# Shaping a nanobody against a pyrophosphokinase

A histidine sits on a target loop, beside helices that mix hydrophobic and acidic side chains. This site belongs to 2-amino-4-hydroxy-6-hydroxymethyldihydropteridine pyrophosphokinase from Verrucomicrobiota, and the binder is a nanobody (VHH).

Target sequence, possibly a single domain: MGLEHKMVYVALGSNLGESELTLRMAAARISDWSLEKVIGSSLWETEPLNCPPGSPSFINAVMGLNPKQGMSPESLLVDLLELEMQIGRERSGLANEPRKIDLDLISFGMETRNAESLILPHPRVFERQFVLSPLKEIAPDFILPGQNKSVTELLKDLPLDRVLKLDKLLLP

Starting nanobody: QVQLVESGGGLVQPRGSLRLSCAASGFTFPIRSMSWYRQAPGKEREMVSTIILVGGVTNYSDSVKGRFTISRDNAKNTVYLHMNSLKPEDTAVYYCNARDFGLNPWGQGTQVTVSS

Computed backbone of the complex, before any changes:
Amino acid sequence: MGLEHKMVYVALGSNLGESELTLRMAAARISDWSLEKVIGSSLWETEPLNCPPGSPSFINAVMGLNPKQGMSPESLLVDLLELEMQIGRERSGLANEPRKIDLDLISFGMETRNAESLILPHPRVFERQFVLSPLKEIAPDFILPGQNKSVTELLKDLPLDRVLKLDKLLLP
Amino acid sequence: QVQLVESGGGLVQPRGSLRLSCAASGFTFPIRSMSWYRQAPGKEREMVSTIILVGGVTNYSDSVKGRFTISRDNAKNTVYLHMNSLKPEDTAVYYCNARDFGLNPWGQGTQVTVSS
């Protein structure tokens, strides 16, 4: 168990409003919350799940950070969701298109929650290639709390892949 | 299959009040946040209010702050929008939206009409 058992992992997704730039803007803001230099995945293009036909593809990524003292899963999730709302009020520069970003907490070290207000890790993490594929890039051997398989092994058990790795990084 | 169903819309006089409900079903664990959006004819959809489940944090657009209140009832898996001091500018279809780790379902909307 390397540094992954101490790291916090965050998922990022966007399908509107200069998606690649929006992810990079969010990652820069989240990087300010880390005690040390953050780690970021590549950008990944994902086919939309459970969306109307013709919906734009998502651009997804994952980042890892070291929590500052006093940070908790609860406080970080609030900060992530507030940042999501702040970005959602912004317009892209050239196209004047609304920005949209989805931010969520994958894991917070080895912490677990099973409360009315929060389940951590979220059960859907183990079912989502758009999370596990970028997470494998930065933490392939990590065993998420409550699992006995690494990220790499979990990804093998999923059905056919609908994700494409782009030749672009979340953190340039 | 997850579903959001809005109700409580209708016709109301200026300075009147309404309560909208959004009932969520098909979720097996806590939703991250729930939001109300609205869309008037010929206008872009805009955020009205959001409640973040963890911590109970609420947010409001400037146009409704002080007049609208978002609340939740976890026992009924329902979110409410209490609308007071309604204005003709509040006339719109109101949509419920949820955020739940990669799921962003929308309701079908409920019409609110504020007339003289």
């Amino acid at each position: 168990m390397g540094l992954e058992h101490k790291m916090v992992y965050v998922a990022l997704g966007s399908n509107l409003g200069e998606s690649e730039l929006t992810l990079r803007m969010a990652a820069a803001r989240i990087s300010d919350w880390s005690l040390e230099k953050v780690i970021g995945s590549s950008l990944w293009e994902t086919e939309p799940l459970n969306c109307p036909p013709g919906s734009p593809s998502f651009i997804n990524a994952v980042m890892g950070l070291n929590p500052k003292q006093g940070m908790s899963p609860e406080s970080l999730l609030v900060d992530l969701l507030e940042l999501e709302m702040q970005i959602g009020r912004e317009r892209s520069g050239l196209a004047n298109e609304p920005r949209k970003i989805d931010l969520d907490l994958i894991s917070f070290g080895m912490e677990t929650r099973n409360a009315e207000s929060l389940i951590l890790p979220h059960p859907r993490v183990f079912e989502r290639q758009f999370v596990l594929s970028p997470l494998k890039e930065i933490a392939p051997d990590f065993i998420l709390p409550g699992q006995n398989k690494s990220v790499t092994e979990l990804l093998k058990d999923l059905p056919l892949d609908r994700v494409l790795k782009l030749d672009k990084l979340l953190l340039p | 299959q997850v579903q959001l169903v809005e109700s409580g819309g209708g016709l109301v006089q200026p300075r009147g009040s309404l309560r909208l409900s959004c009932a969520a079903s098909g979720f097996t664990f806590p939703i991250r946040s729930m939001s109300w959006y609205r869309q008037a004819p010929g206008k872009e959809r805009e955020m009205v209010s959001t409640i973040i489940l963890v911590g109970g944090v609420t947010n409001y657009s400037d146009s409704v702050k002080g007049r609208f209140t978002i609340s939740r009832d976890n026992a009924k898996n329902t979110v409410y929008l209490h609308m007071n001091s309604l204005k003709p500018e509040d006339t719109a279809v109101y949509y419920c939206n949820a955020r739940d780790f990669g799921l962003n379902p929308w309701g079908q909307g409920t019409q609110v009409t504020v007339s003289s």

Every structure, and every gain, loss or tie described here, is computed rather than measured. Numbering is sequential along each chain and follows no antibody scheme. Each variant is built on and compared with the working design, the best so far.

## 1. R32Y/V57A/F101L

Binder R32 touches target L77 and pairs with D104, while binder V57 meets target V78. Binder F101 lies against target D104, I106, H122, V125 and V131. Predicted binding is much weaker. The nanobody shifts, and although Y32 and L101 find partners, A57 has none. Lost hydrophobic contact may contribute, but the replacements cannot be judged separately.

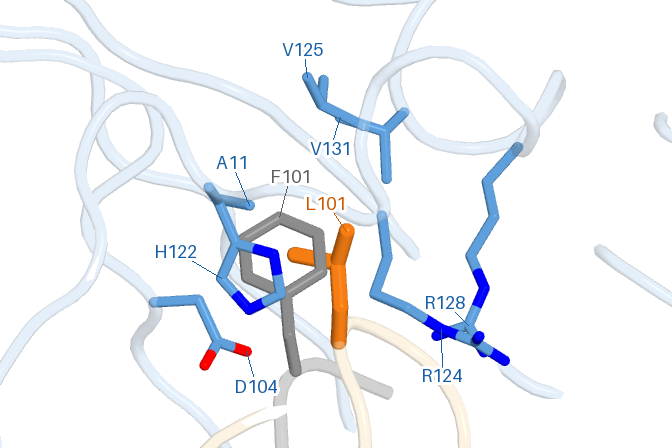
F101L near target H122, V125 and V131, with the old side chain gray, the new one orange and target residues blue. These views use one predicted model apiece and draw its polar contacts as dashes; a bond that most other predictions lack is treated as absent in the text.

## 2. F101V

This replacement alone shrinks the CDR3 ring that lies against target H122, V125 and V131. The variant ranks far lower, with no reliable binding geometry. Valine is probably too short to span this surface.

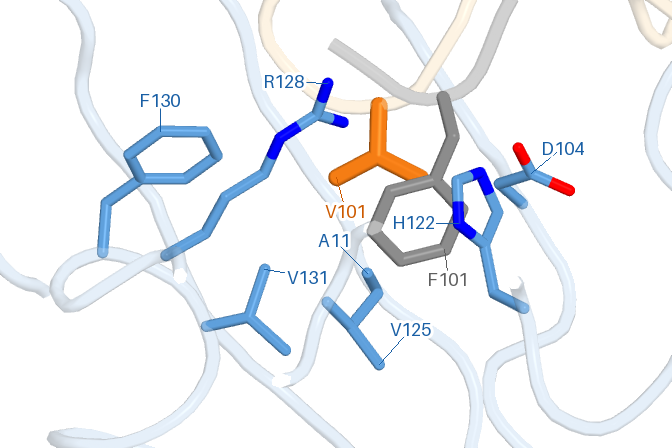
F101V near target D104, H122, V125 and V131.

## 3. G55L

Binder G55, in CDR2, has no lasting target contact. Leucine here is predicted to impair binding severely. It reaches target V78 and L81, but the nanobody moves and binder P30 and R32 lose contacts, suggesting that this design accommodates the bulk poorly.

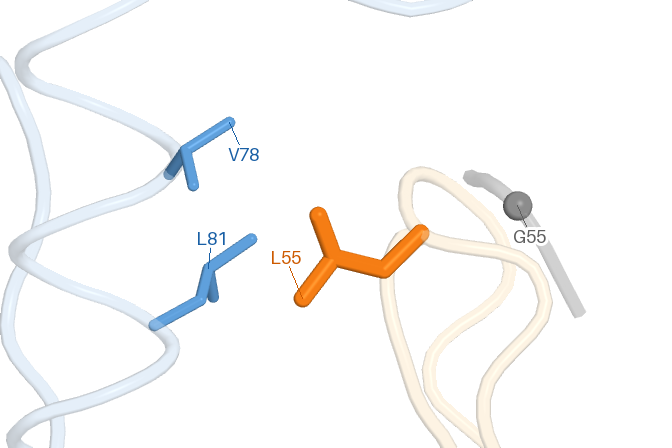
G55L near target V78 and L81, with the old binder laid onto the new pose.

## 4. R32Q

Binder R32, in CDR1, forms a salt bridge with target D104 and touches L77. With glutamine, predicted binding is improved, and this becomes the working design. Q32 only grazes the target, while a shift brings binder R99 against target L81. A smaller, neutral residue may let the loops settle better, outweighing the lost bridge.

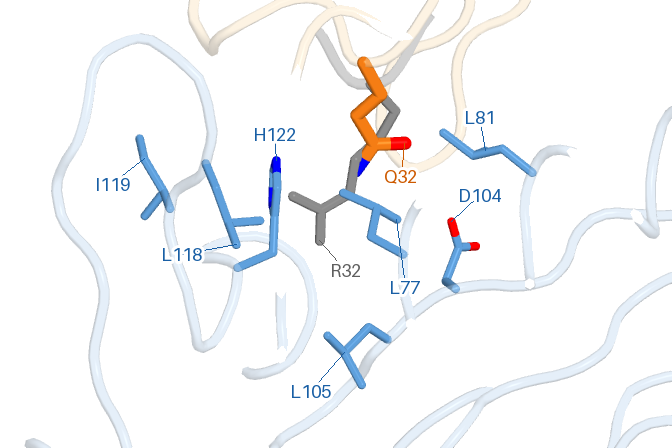
R32Q near target L77, L81 and D104.

## 5. F29R/I52R/N104Q

Binder F29 covers target H122, P123 and R124, I52 meets target V78 and L81, and N104 hydrogen-bonds to target R99. Predicted binding is sharply reduced, and no dependable complex emerges. Placing a charge at 52 against hydrophobic residues is one plausible cause.

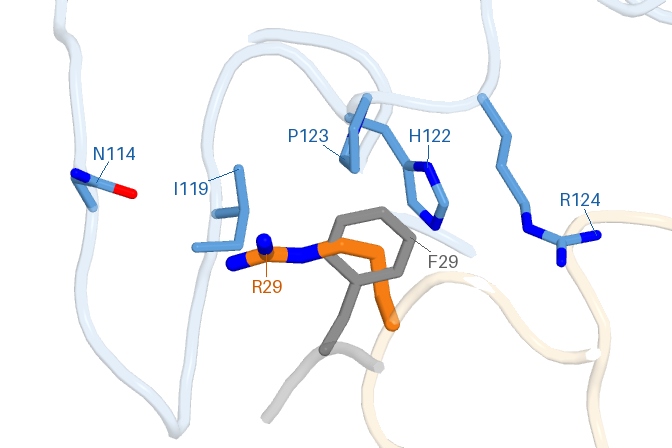
F29R near target H122, P123 and R124.

## 6. P30L/F101L/N104L

Binder P30 rests on target E116, S117 and I119, F101 on the patch around target H122, and N104 on target R99. This combination ranks far lower and has no trustworthy placement. Losing the ring at 101 is a suspect, given variant 2.

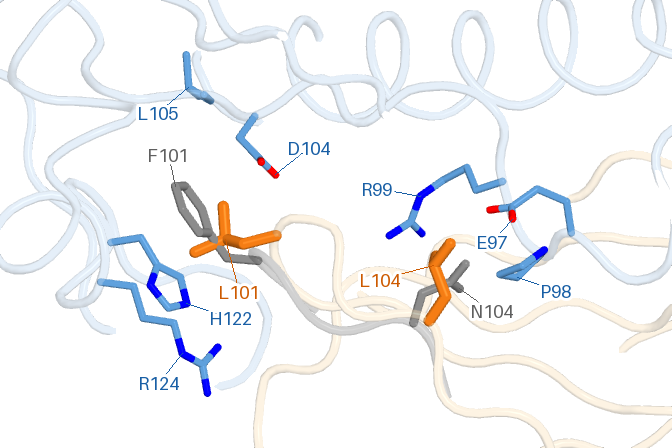
F101L and N104L near target R99, D104 and H122, with the variant laid onto the earlier design's pose.

## 7. P30L/G56S/N104Y

Binder P30 adjoins target E116, S117 and I119, N104 bonds to target R99, and G56 has no regular partner. Predicted binding is much weaker. L30 moves onto target H122 and P123 as binder F29 leaves them, S56 stays free, and Y104 merely brushes target F58. The two CDR1 side chains may compete for one surface.

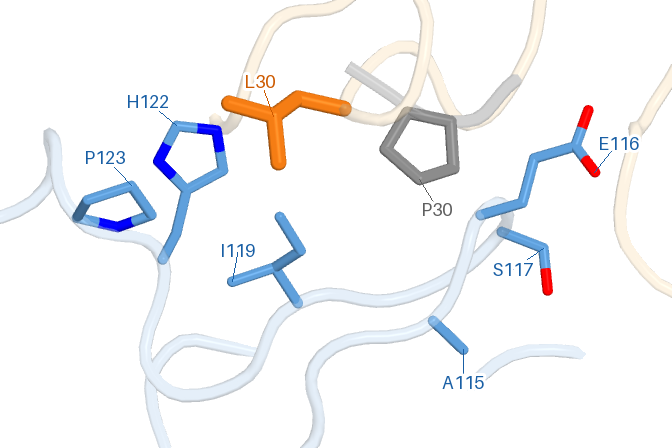
P30L near target I119, H122 and P123.

## 8. F29R/P30L/N104R

Binder F29 occupies target H122, P123 and R124, with P30 beside target I119 and N104 against target R99. The set is predicted to improve binding and is carried forward. L30 now covers target I119, H122 and P123, and R29 hydrogen-bonds to target N114. R104 forms salt bridges with target E84 and D102, despite nearby positive K100. Charge pairing probably helps, although no replacement is isolated. F29R and P30L both appeared in losing variants, so context seems to matter.

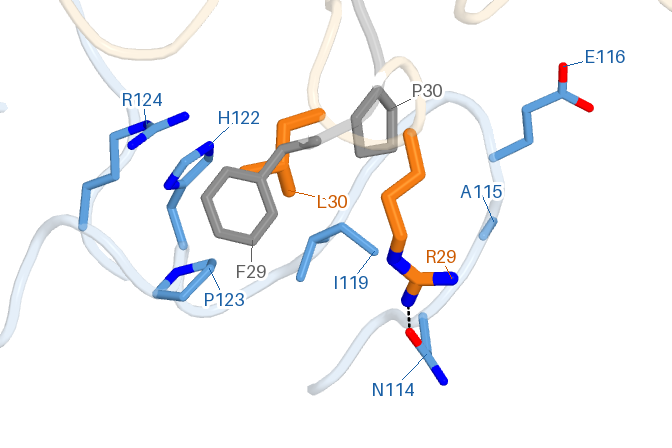
P30L and F29R near target N114, I119, H122 and P123.

## 9. L30K/I52F/F101S

Binder L30 contacts target I119, H122 and P123, I52 contacts target V78, L81 and M85, and F101 contacts the target's H122 patch. The variant ranks far lower, and its placement is uncertain. Two hydrophobic side chains turn polar while another grows, and any of these could disrupt packing.

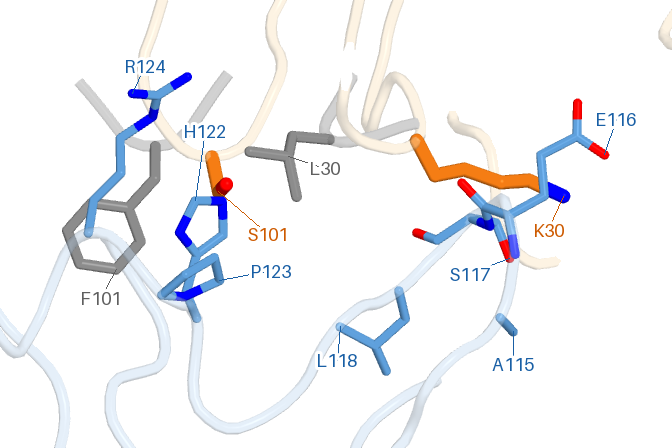
F101S and L30K near target H122, P123 and R124, with the variant laid onto the earlier design's pose.

## 10. R29F/V54N/R104K

Binder R29 bonds to target N114, V54 touches target E74 and L77, and R104 pairs with target E84 and D102. Predicted binding is greatly reduced, with no credible arrangement to inspect. Asparagine may suit L77 poorly, and lysine may not reproduce arginine's pairing with both acids.

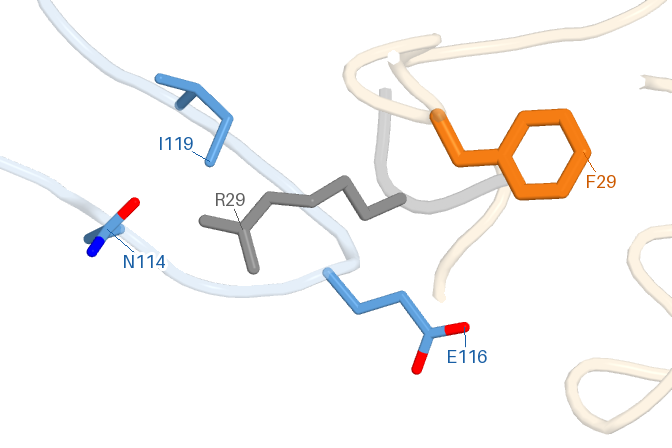
R29F near target N114, E116 and I119.

## 11. R29W/R99K/F101S

Binder R29 contacts target N114 and I119, R99 bridges target E84 and D104, and F101 covers the target's H122 patch. Predicted binding is weaker. K99 keeps both bridges, but W29 and S101 make only glancing contact, and binder D100 loses its bridge to target R124. The cost therefore seems likelier to arise at 29 or 101.

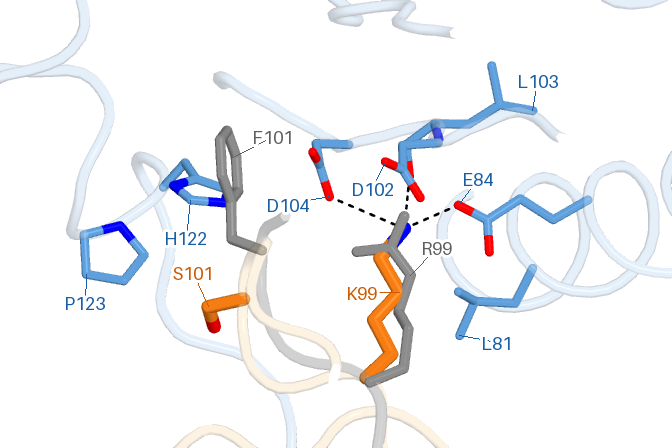
R99K and F101S near target E84, D104 and H122.

## 12. L53Q/V57I/R99E

Binder L53 skims target S117, V57 meets target V78, and R99 pairs with target E84 and D104. These replacements are predicted to impair binding greatly, leaving no convincing complex. Repulsion between the new glutamate and those acids is a likely contributor.

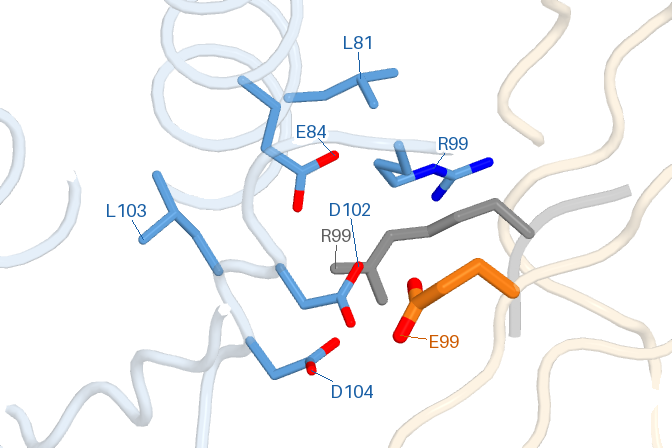
R99E near target E84, D102 and D104.

## 13. I31Y/I52L/N59Q

Binder I31 lightly touches target E116 and S117, I52 spans target V78, L81 and M85, and N59 meets target M85. The result ranks far lower. In the shifted complex, Y31 has no stable partner, Q59 keeps M85, and L52 retains only L81. Isoleucine's particular shape may matter here.

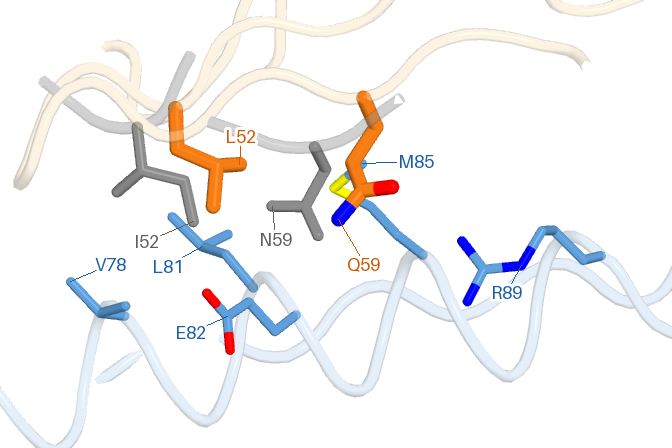
I52L and N59Q near target V78, L81 and M85.

## 14. S33A/M34I/G55L

Binder S33 grazes target L81, while M34 and G55 make no persistent target contact. Predicted binding is stronger, giving a new working design. A33 and I34 add no contacts, but L55 settles against target E74 and V78, and binder V54 gains target L118. Binder R29 gains a hydrogen bond with target S117, backbone to backbone. G55L lost heavily in variant 3, so its effect apparently depends on the accompanying or intervening replacements.

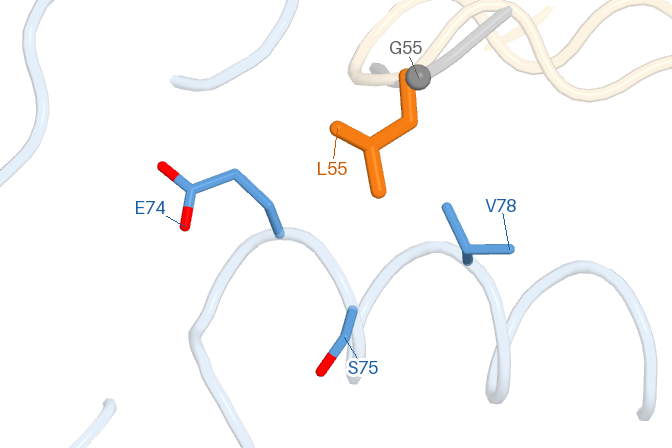
G55L near target E74, S75 and V78.

## 15. I52Y

Binder I52 sits against target V78 and L81. With tyrosine, predicted binding is much weaker. The ring touches target L81 and M85 but leaves V78, and the nanobody shifts, separating binder T50 from target M85 and Q32 from target L77. Tyrosine's shape probably fits this helix poorly.

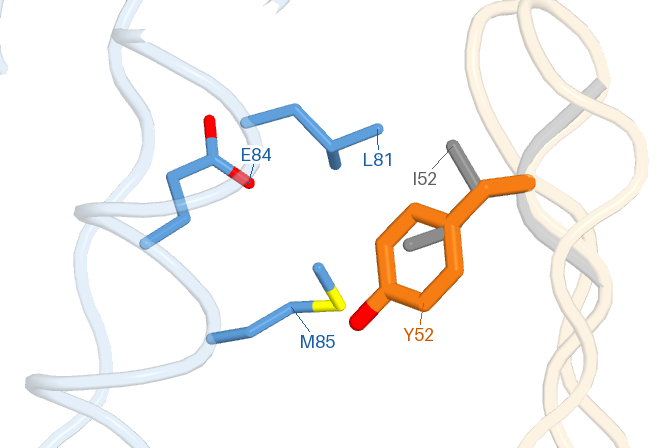
I52Y near target L81, E84 and M85, with the old binder laid onto the new pose.

## 16. R29D/G56S/T58L

Binder R29 bonds to target S117 through the backbone, while G56 and T58 have no consistent partners. Predicted binding is essentially unchanged, and the working design stays. D29 only skirts the target, and S56 and L58 remain free. Tolerance of a charge reversal suggests that arginine at 29 is dispensable here.

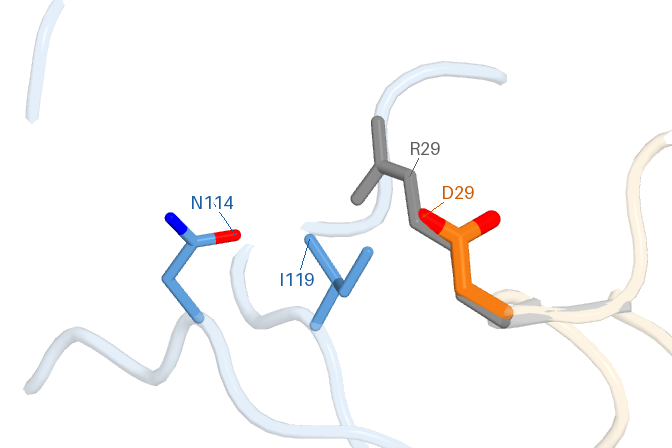
R29D near target N114 and I119.

## What this target wants

The best design is variant 14, which carries F29R/P30L/R32Q/S33A/M34I/G55L/N104R and ranks far above the start, with a confidently modelled interface.

Final sequence: QVQLVESGGGLVQPRGSLRLSCAASGFTRLIQAISWYRQAPGKEREMVSTIILVLGVTNYSDSVKGRFTISRDNAKNTVYLHMNSLKPEDTAVYYCNARDFGLRPWGQGTQVTVSS

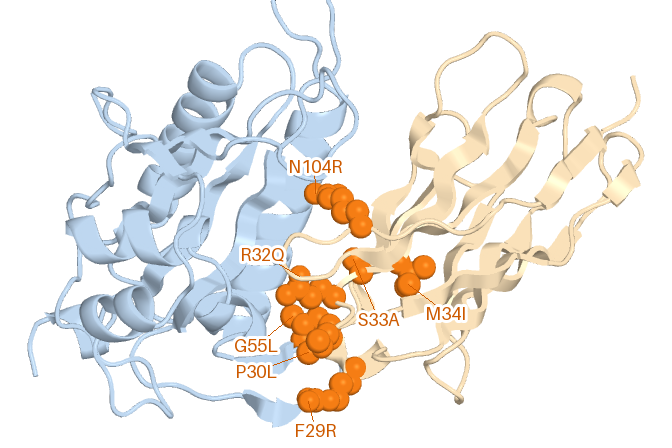
The final complex, with the target pale blue, the binder pale orange and side chains that differ from the start as orange spheres.

In CDR3, the predictions favor phenylalanine at 101 against target H122, V125 and V131, with binder D100 pairing with target R124. They also favor positive side chains toward the target's acids: R99 facing E84 and D104, and R104 facing E84 and D102.

In CDR2, they favor aliphatic residues along the target helix bearing L77, V78 and L81, namely I52, V54, V57 and, in the final context, L55. In CDR1, they favor neutral glutamine over arginine at 32, and leucine at 30 against target I119, H122 and P123. Positions 29, 56 and 58 appear more permissive.

The clearest replacements to avoid are valine at 101 and tyrosine at 52, each tested alone, and every other variant altering either position also ranks lower. An acid at 99 and a polar residue at 54 look unfavorable too, though that evidence comes only from combinations.